The target is a DUF3567 domain-containing protein from unclassified Betaproteobacteria.

Target sequence: MNVMYNSENYYVVEFLPGRRGIELVDKTMGRAGFLEGAVELKFRASMADLAAGEPSVESVDEFLGHYDALLTNSVAFH

Starting minibinder sequence: MREIIKELLEEAEELLERIYEQRGGGESSKSYLMRYVKLFDRVEKATDEEEEREVIRLASILIKIYRRALNQ

Co-folded model of the target and the binder:
């Protein structure tokens, strides 16, 4: 299990090294989405670009917010 | 108490990894991940002995939940 990002609002994790797929969690709304395939590749590239610059919690959280439409409700947060 | 909490988190992480290996990224796996994220945030915010005891209790419950999930 590799935690890629953790803020007050978002949590990003991959579970199996060499396996594909990222889980993105919106802690505020209690929603999550499994990013795979082309979406995962785009997400990884965007995160790498952010990390290569001077990222802040505010800029990373704003970026992650663009993925909100891909997330679904989780029963654990209700 | 921080060493006990660390051991419980490591156990919960191992069990959660096994759940994801067993089930993939389906709806039930999201539910188990959400529980861990909530626990982890409580651990990071725990600043006194009472909060640490509560975290230990919650972590122990989560481990039991994860073990049951793996036996189903």
């Amino acid at each position: 299990m590799n935690v890629m990002y953790n803020s007050e609002n978002y949590y990003v994790v991959e579970f199996l090294p060499g396996r594909r797929g990222i889980e993105l969690v919106d802690k505020t709304m209690g929603r999550a989405g499994f990013l795979e395939g082309a979406v995962e590749l785009k997400f990884r590239a965007s995160m790498a670009d952010l990390a290569a610059g001077e990222p802040s919690v505010e800029s990373v959280d704003e970026f992650l917010g663009h993925y909100d439409a891909l997330l679904t409700n989780s029963v654990a947060f209700h | 108490m921080r060493e006990i909490i660390k051991e419980l988190l490591e156990e919960a992480e191992e069990l959660l990894e096994r759940i994801y290996e067993q089930r993939g990224g389906g709806e039930s796996s999201k539910s188990y991940l959400m529980r861990y994220v909530k626990l982890f945030d409580r651990v990071e915010k725990a600043t006194d002995e009472e909060e640490e005891r509560e975290v230990i209790r919650l972590a122990s419950i989560l481990i039991k939940i994860y073990r049951r999930a793996l036996n189903q």

All structures here are computed rather than measured, and every effect on binding is a prediction drawn from them.

The first design carries Tyr20Met in helix 1 of the binder, and its binding is expected to be on par with that of the starting sequence. Neither can be placed reliably on the target, so there are no contacts to compare. The starting sequence remains the template, the best design so far and the basis for further substitutions.

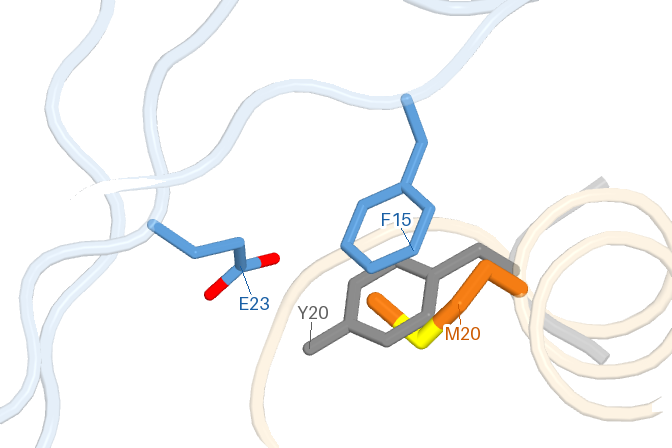
Tyr20Met near target Phe15 and Glu23, with the old side chain in gray, the new one in orange and target residues in blue. Each close-up shows one of several predicted models, with close polar atoms joined by dashes; the text follows the consensus of the predictions, so the two can differ.

Phe40Gln, in helix 2, is a probable large improvement. The binder now adopts a defined pose, in which Gln40 hydrogen-bonds to target Tyr11. An amide can pair with the tyrosine hydroxyl as a phenyl ring cannot, although the gain could also come from removing a bulky hydrophobic group. This design becomes the template.

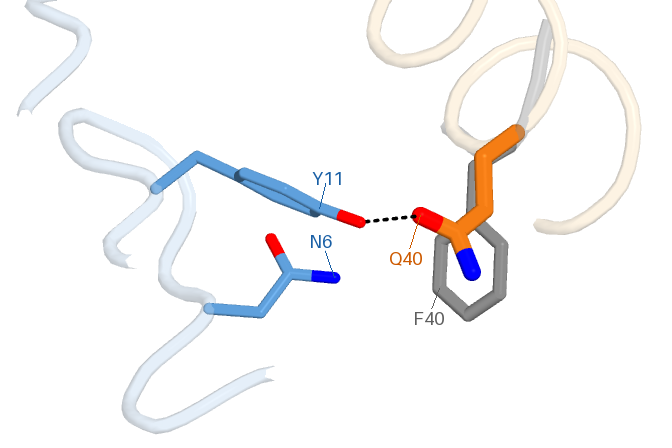
Phe40Gln beside target Asn6 and Tyr11.

With Ser31Arg, also in helix 2, predicted target engagement improves relative to the template. Serine only grazes target Ser74, whereas arginine lies against target Ala76. The longer side chain presumably has better reach to this loop near the target's C terminus. The substitution is kept.

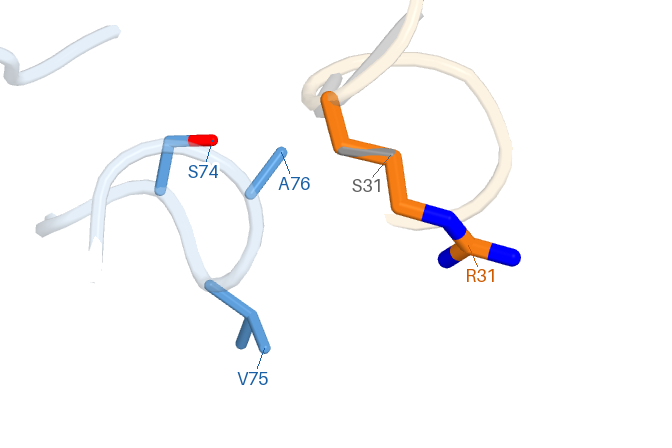
Ser31Arg alongside target Ser74, Val75 and Ala76.

Benchmarked against the template, Gln22Glu + Gly25Pro + Gly26Thr + Met34Phe ranks higher for predicted binding. In the binder's loop, Pro25 rests on target Phe34, which glycine only brushed, while position 26 gives up a backbone hydrogen bond to target Glu23. Binder Phe34 keeps the methionine's contacts with target Val25 and Gly30 and exchanges Ser74 and Phe77 for Val75 and Ala76. Position 22 stays off the interface.

Elsewhere, binder Lys30 gains a salt bridge to target Glu23 and binder Leu16 meets target Met1, while hydrogen bonds to target Thr72 are lost. No substitution can be credited alone here, and all four are carried forward.

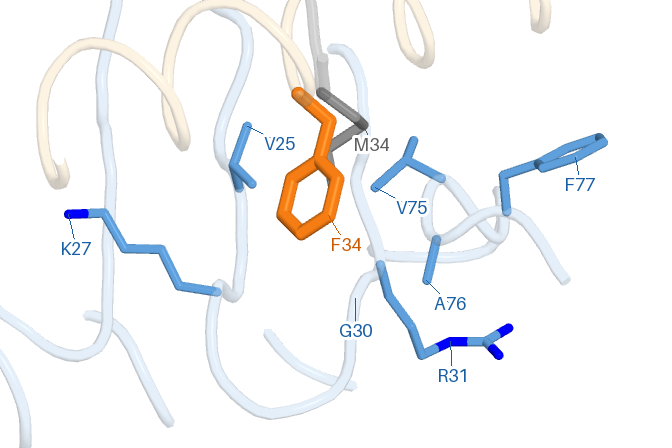
Met34Phe among target residues including Val25, Gly30, Val75, Ala76 and Phe77.

According to the model, Glu13Asn + Tyr20Gln + Val37Ile + Asp41Trp likely diminishes binding severely. The design has no dependable pose. In the template, binder Glu13 touches target Met1, Tyr20 engages target Phe15 and Glu23, Val37 lies against target Tyr11 and Lys27, and Asp41 forms a salt bridge with that lysine. Losing the tyrosine ring or crowding the lysine could each contribute, and the set is discarded.

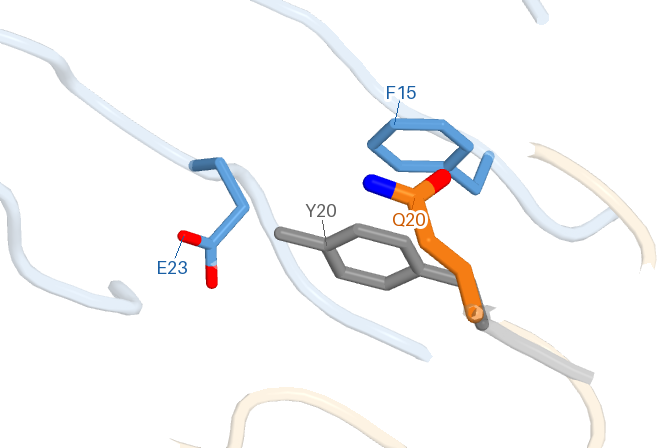
Tyr20Gln laid onto the template's pose, with target Phe15 and Glu23.

After Glu13Val + Tyr20Arg + Lys30Met + Arg31Leu, the binder is predicted to hold the target far more loosely than the template does. Val13 still touches target Met1, Arg20 contacts target Phe15 and pairs with Glu23, and Leu31 meets target Val75 and Phe77. Met30 occupies the lysine's site but cannot form its salt bridge, and binder Leu16 leaves target Met1. The ion pair from Arg20 may be a poor replacement for the original arrangement around target Glu23. The template stands.

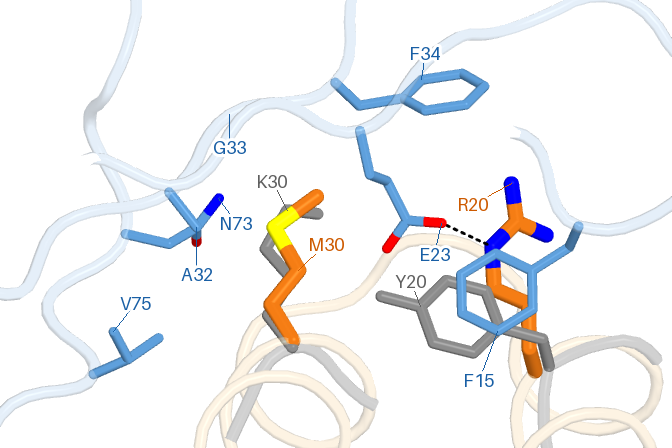
Lys30Met and Tyr20Arg with target residues including Phe15, Glu23, Ala32, Gly33 and Asn73.

For Glu13Met + Leu16Lys + Phe34Ala + Gln40Leu, binding is expected to be much weaker than the template's. No reliable pose emerges. Alanine removes the ring that spanned target Val25, Gly30, Val75 and Ala76, lysine brings charge to the nonpolar target Met1 and Phe15, and leucine returns a hydrophobic group to position 40. Any of these could be responsible, and none is kept.

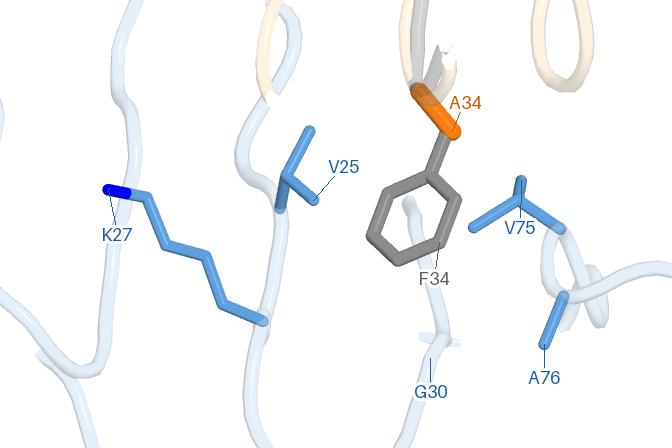
Phe34Ala laid onto the template's pose, near target Val25, Lys27, Gly30, Val75 and Ala76.

Glu21Ala, in helix 1, is probably neutral for binding. Neither glutamate nor alanine makes a lasting contact with the target in this background, which suggests that the acidic side chain is dispensable. The template is unchanged.

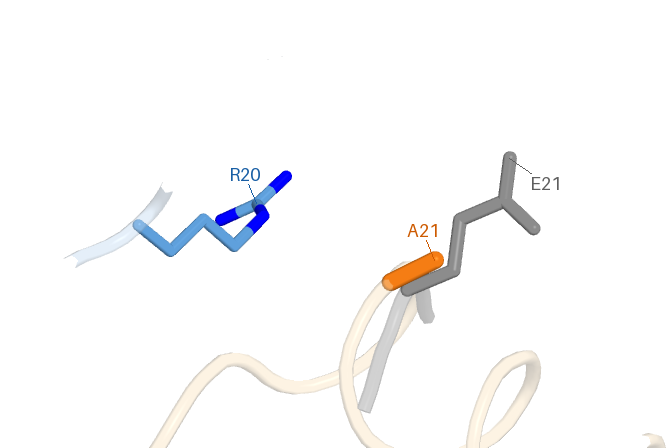
Glu21Ala with target Arg20.

With Glu13Met + Glu17Tyr + Leu33Val + Val37Tyr, predicted engagement is sharply reduced, and the binder's placement becomes uncertain. In the template, binder Glu17 hydrogen-bonds to the backbone of target Met1, and binder Leu33 sits against target Val13 and Glu23. Valine may be too short at position 33, and tyrosine too large at 37 beside target Tyr11 and Lys27, but these effects cannot be separated. The design is set aside.

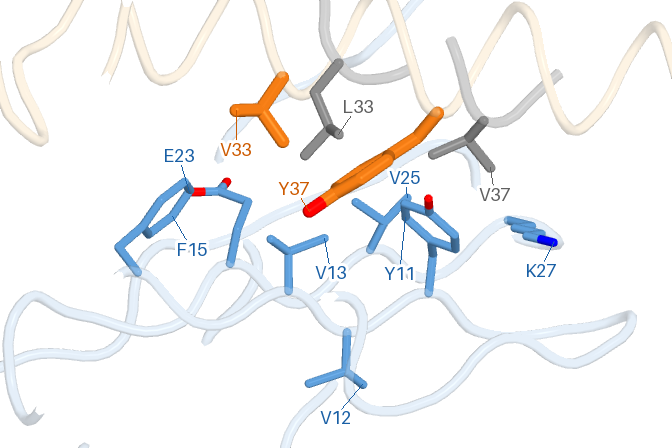
Leu33Val and Val37Tyr facing target residues including Tyr11, Val13, Glu23 and Lys27.

Compared with the template, Arg67Lys ranks about equally for predicted binding. This helix 3 position has no persistent target contact with either residue, and its positive charge is conserved. Binder Arg31 picks up a contact with target Phe77 without evident benefit, and Arg67 stays.

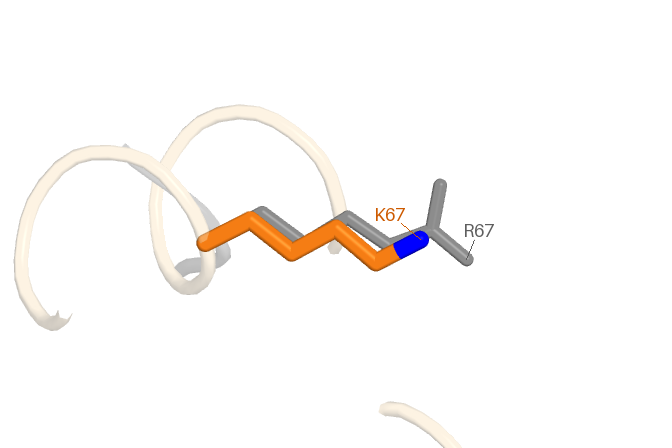
Arg67Lys, with no target residue close enough to be drawn.

The model indicates that Pro25Gly likely weakens binding by a wide margin. The proline's packing against target Phe34 disappears, and glycine makes only a glancing contact with target Glu23. Proline probably supplies both a nonpolar surface for the aromatic ring and rigidity for the loop. This single reversion shows that the template depends on Pro25, which is retained.

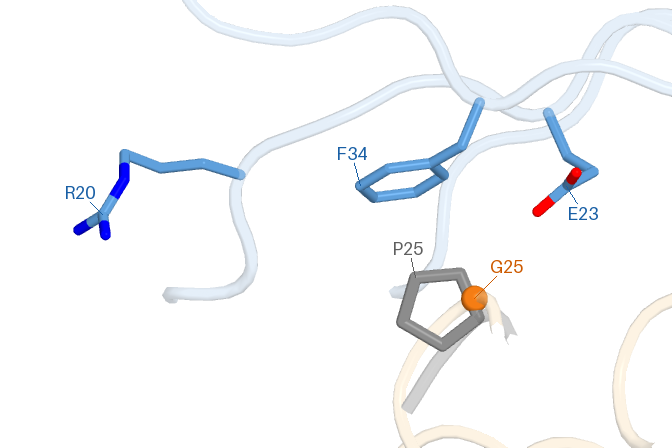
Pro25Gly near target Arg20, Glu23 and Phe34.

After Glu21Ala + Glu27Leu + Tyr36Phe + Lys38Met, the binder is predicted to grip the target more tightly than the template does. The Ala21 backbone hydrogen-bonds to target Arg19, Leu27 settles against target Asn73, which glutamate scarcely reached, and Phe36 preserves the contact with target Met1. Met38 gains packing against target Lys27, where the former lysine may have been repelled. Binder Arg31 also acquires a hydrogen bond to the backbone of target Ser74. Since Glu21Ala was neutral alone, the gain appears to need at least one of the other substitutions. This design becomes the template.

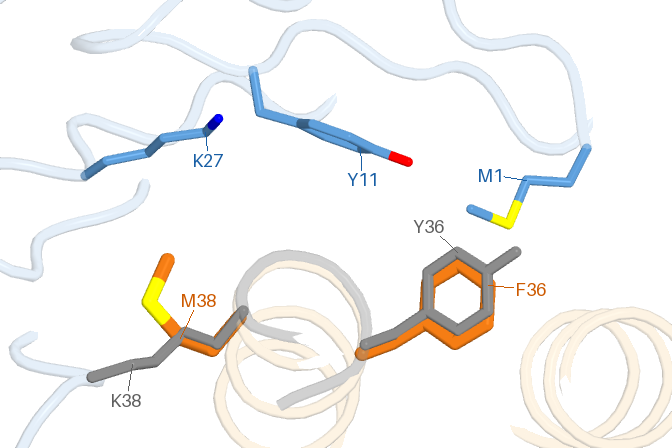
Tyr36Phe and Lys38Met with target Met1, Tyr11 and Lys27.

For Lys6Arg + Thr26Asn + Gln40Gly + Ser60Lys, expected binding is comparable to the template's. Positions 6, 26 and 60 make no stable target contact before or after, while Gly40 loses the hydrogen bond to target Tyr11. Unless the other substitutions compensate, that bond is dispensable, and the earlier gain from Phe40Gln may owe more to removing phenylalanine. The template is kept.

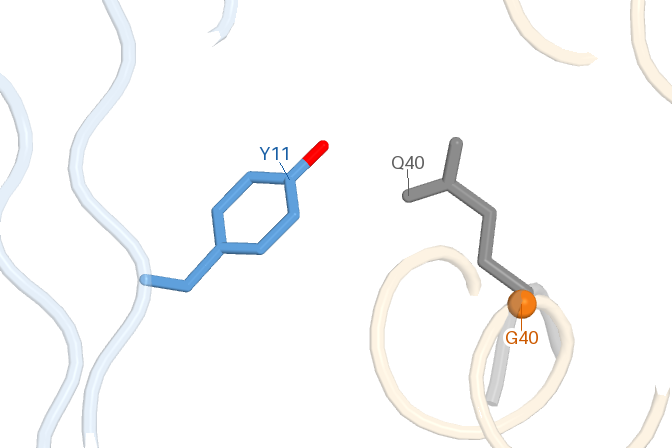
Gln40Gly beside target Tyr11.

Arg31Lys + Phe34Met + Met38Lys + Arg53Glu is a probable impairment. Lys31 still touches target Val75 but lacks arginine's contacts with the target's Ser74 backbone and His78. Met34 no longer reaches target Ala76, and Lys38 leaves target Lys27, while position 53 remains outside the interface. Binder Leu27 and Lys30 also lose packing. The cost seems to be spread along helix 2, and the substitutions are not adopted.

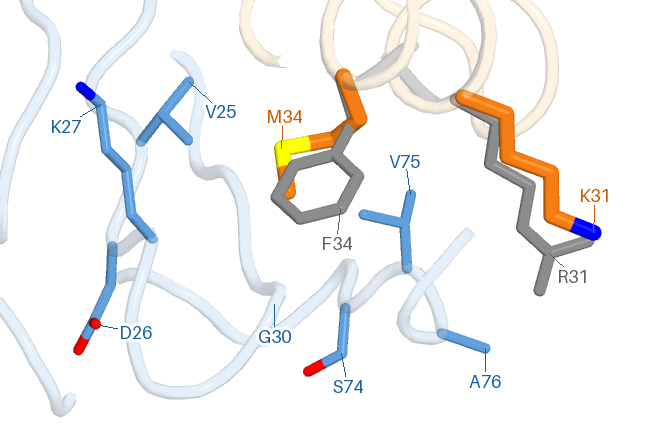
Phe34Met and Arg31Lys with target residues including Val25, Gly30, Ser74, Val75 and Ala76.

Tyr20Glu greatly reduces predicted engagement relative to the template, leaving no well-defined pose. Tyrosine lies against target Phe15 and hydrogen-bonds to target Glu23. Glutamate removes the aromatic surface and would place a negative charge beside that target carboxylate, so lost packing and repulsion are both plausible causes. Tyr20 is retained.

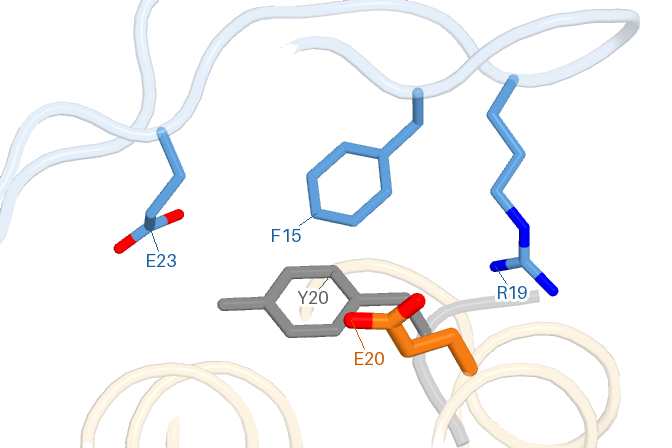
Tyr20Glu near target Phe15, Arg19 and Glu23.

Set against the template, Leu16Lys + Ala21Thr + Arg35Leu + Gln40Ile ranks far lower for predicted binding. The binder cannot be positioned with confidence. In the template, Leu16 covers target Met1 and Phe15, Ala21 and Gln40 hydrogen-bond to target Arg19 and Tyr11, and Arg35 has no regular partner. As in an earlier design, lysine at 16 accompanies a hydrophobic residue at 40, so both are suspect but neither is isolated. The set is dropped.

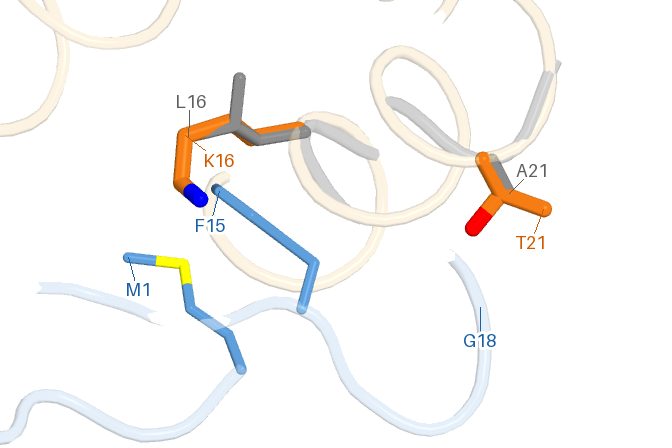
Leu16Lys and Ala21Thr laid onto the template's pose, with target Met1, Phe15 and Gly18.

In the model, Lys30Phe likely causes a large loss of binding, and no settled pose remains. The lysine runs along target Ala32, Gly33 and Asn73 and forms a salt bridge with target Glu23. A rigid, uncharged ring cannot make that pairing and may fit the site poorly. The earlier design containing Lys30Met is also consistent with a need for the charge. Lys30 stays.

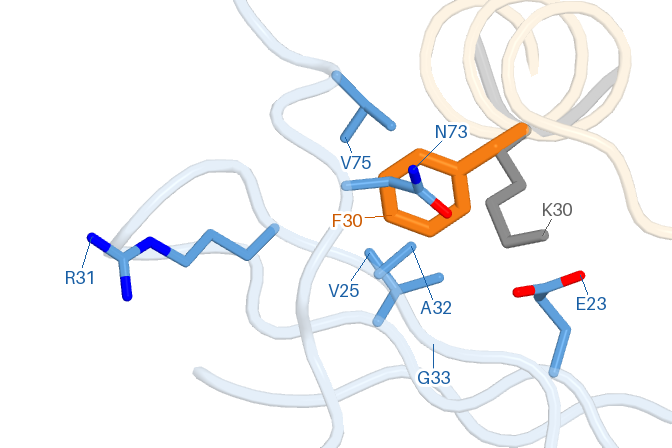
Lys30Phe laid onto the template's pose, among target residues including Glu23, Ala32, Gly33 and Asn73.

After Ala21Pro + Arg23Glu + Leu27Met + Phe36Asn, the predicted hold on the target is much looser than the template's. The new contacts cannot be assigned reliably. Proline may distort helix 1 where its backbone bonds to target Arg19, and asparagine offers target Met1 less nonpolar surface than phenylalanine does. The changes at positions 23 and 27, next to target Arg19 and Asn73, could also contribute. None is carried forward.

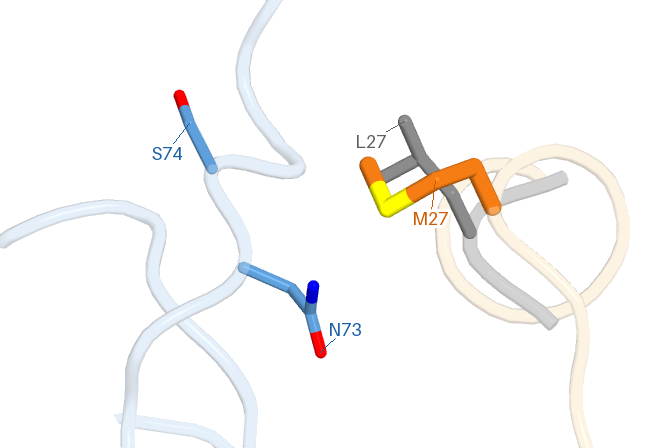
Leu27Met beside target Asn73 and Ser74.

For Asp41Asn, binding is expected to be about the same as the template's. A hydrogen bond to target Lys27 replaces the salt bridge, and binder Gln40 gains packing against target Tyr11. A neutral polar partner thus appears sufficient for this lysine. The template keeps Asp41.

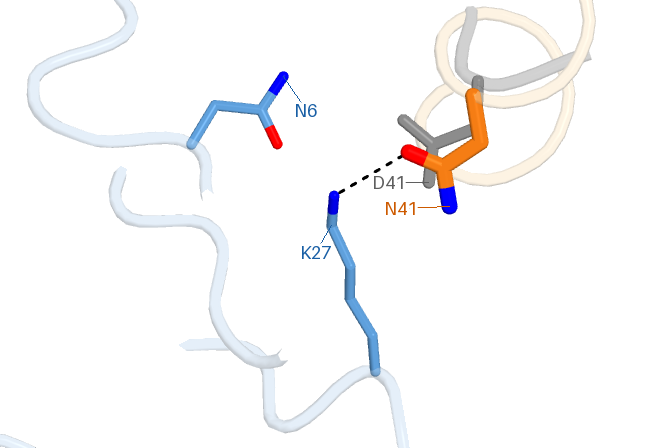
Asp41Asn with target Asn6 and Lys27.

The best design overall is the starting sequence with Glu21Ala + Gln22Glu + Gly25Pro + Gly26Thr + Glu27Leu + Ser31Arg + Met34Phe + Tyr36Phe + Lys38Met + Phe40Gln. It ranks far above the start for predicted binding, and its interface is modelled with confidence.

Final sequence: MREIIKELLEEAEELLERIYAERGPTLSSKRYLFRFVMLQDRVEKATDEEEEREVIRLASILIKIYRRALNQ

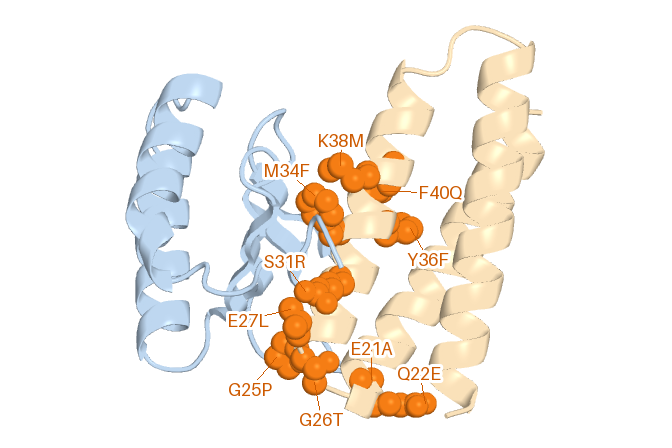
The whole final complex, with the target in pale blue, the binder in pale orange and side chains that differ from the start as orange spheres.

The predictions favor a binder that meets this target through helix 1, helix 2 and the loop between them. The clearest preferences, each supported by a single substitution, are tyrosine at 20 against target Phe15 and Glu23, proline at 25 against target Phe34, and lysine at 30 paired with target Glu23. Arginine at 31 is preferred to serine, apparently because it reaches the target's C-terminal loop.

Contacts and combined substitutions suggest, less directly, that the surrounding positions should be nonpolar: Leu16 and Phe36 at target Met1, Leu27 at target Asn73, Leu33 and Val37 on the target's strands, Phe34 between target Val25 and Val75, and Met38 along target Lys27. Binder Glu13 and Glu17 also contact target Met1, but neither is tested alone. Position 41 accepts aspartate or asparagine, and position 40 suits glutamine and seems to tolerate glycine.

The predictions argue against glutamate at 20, glycine at 25, and phenylalanine at 30 or 40. With less certainty, they also disfavor other large hydrophobic residues at 40, lysine at 16 or 38, proline at 21, and loss of the aromatic ring at 34.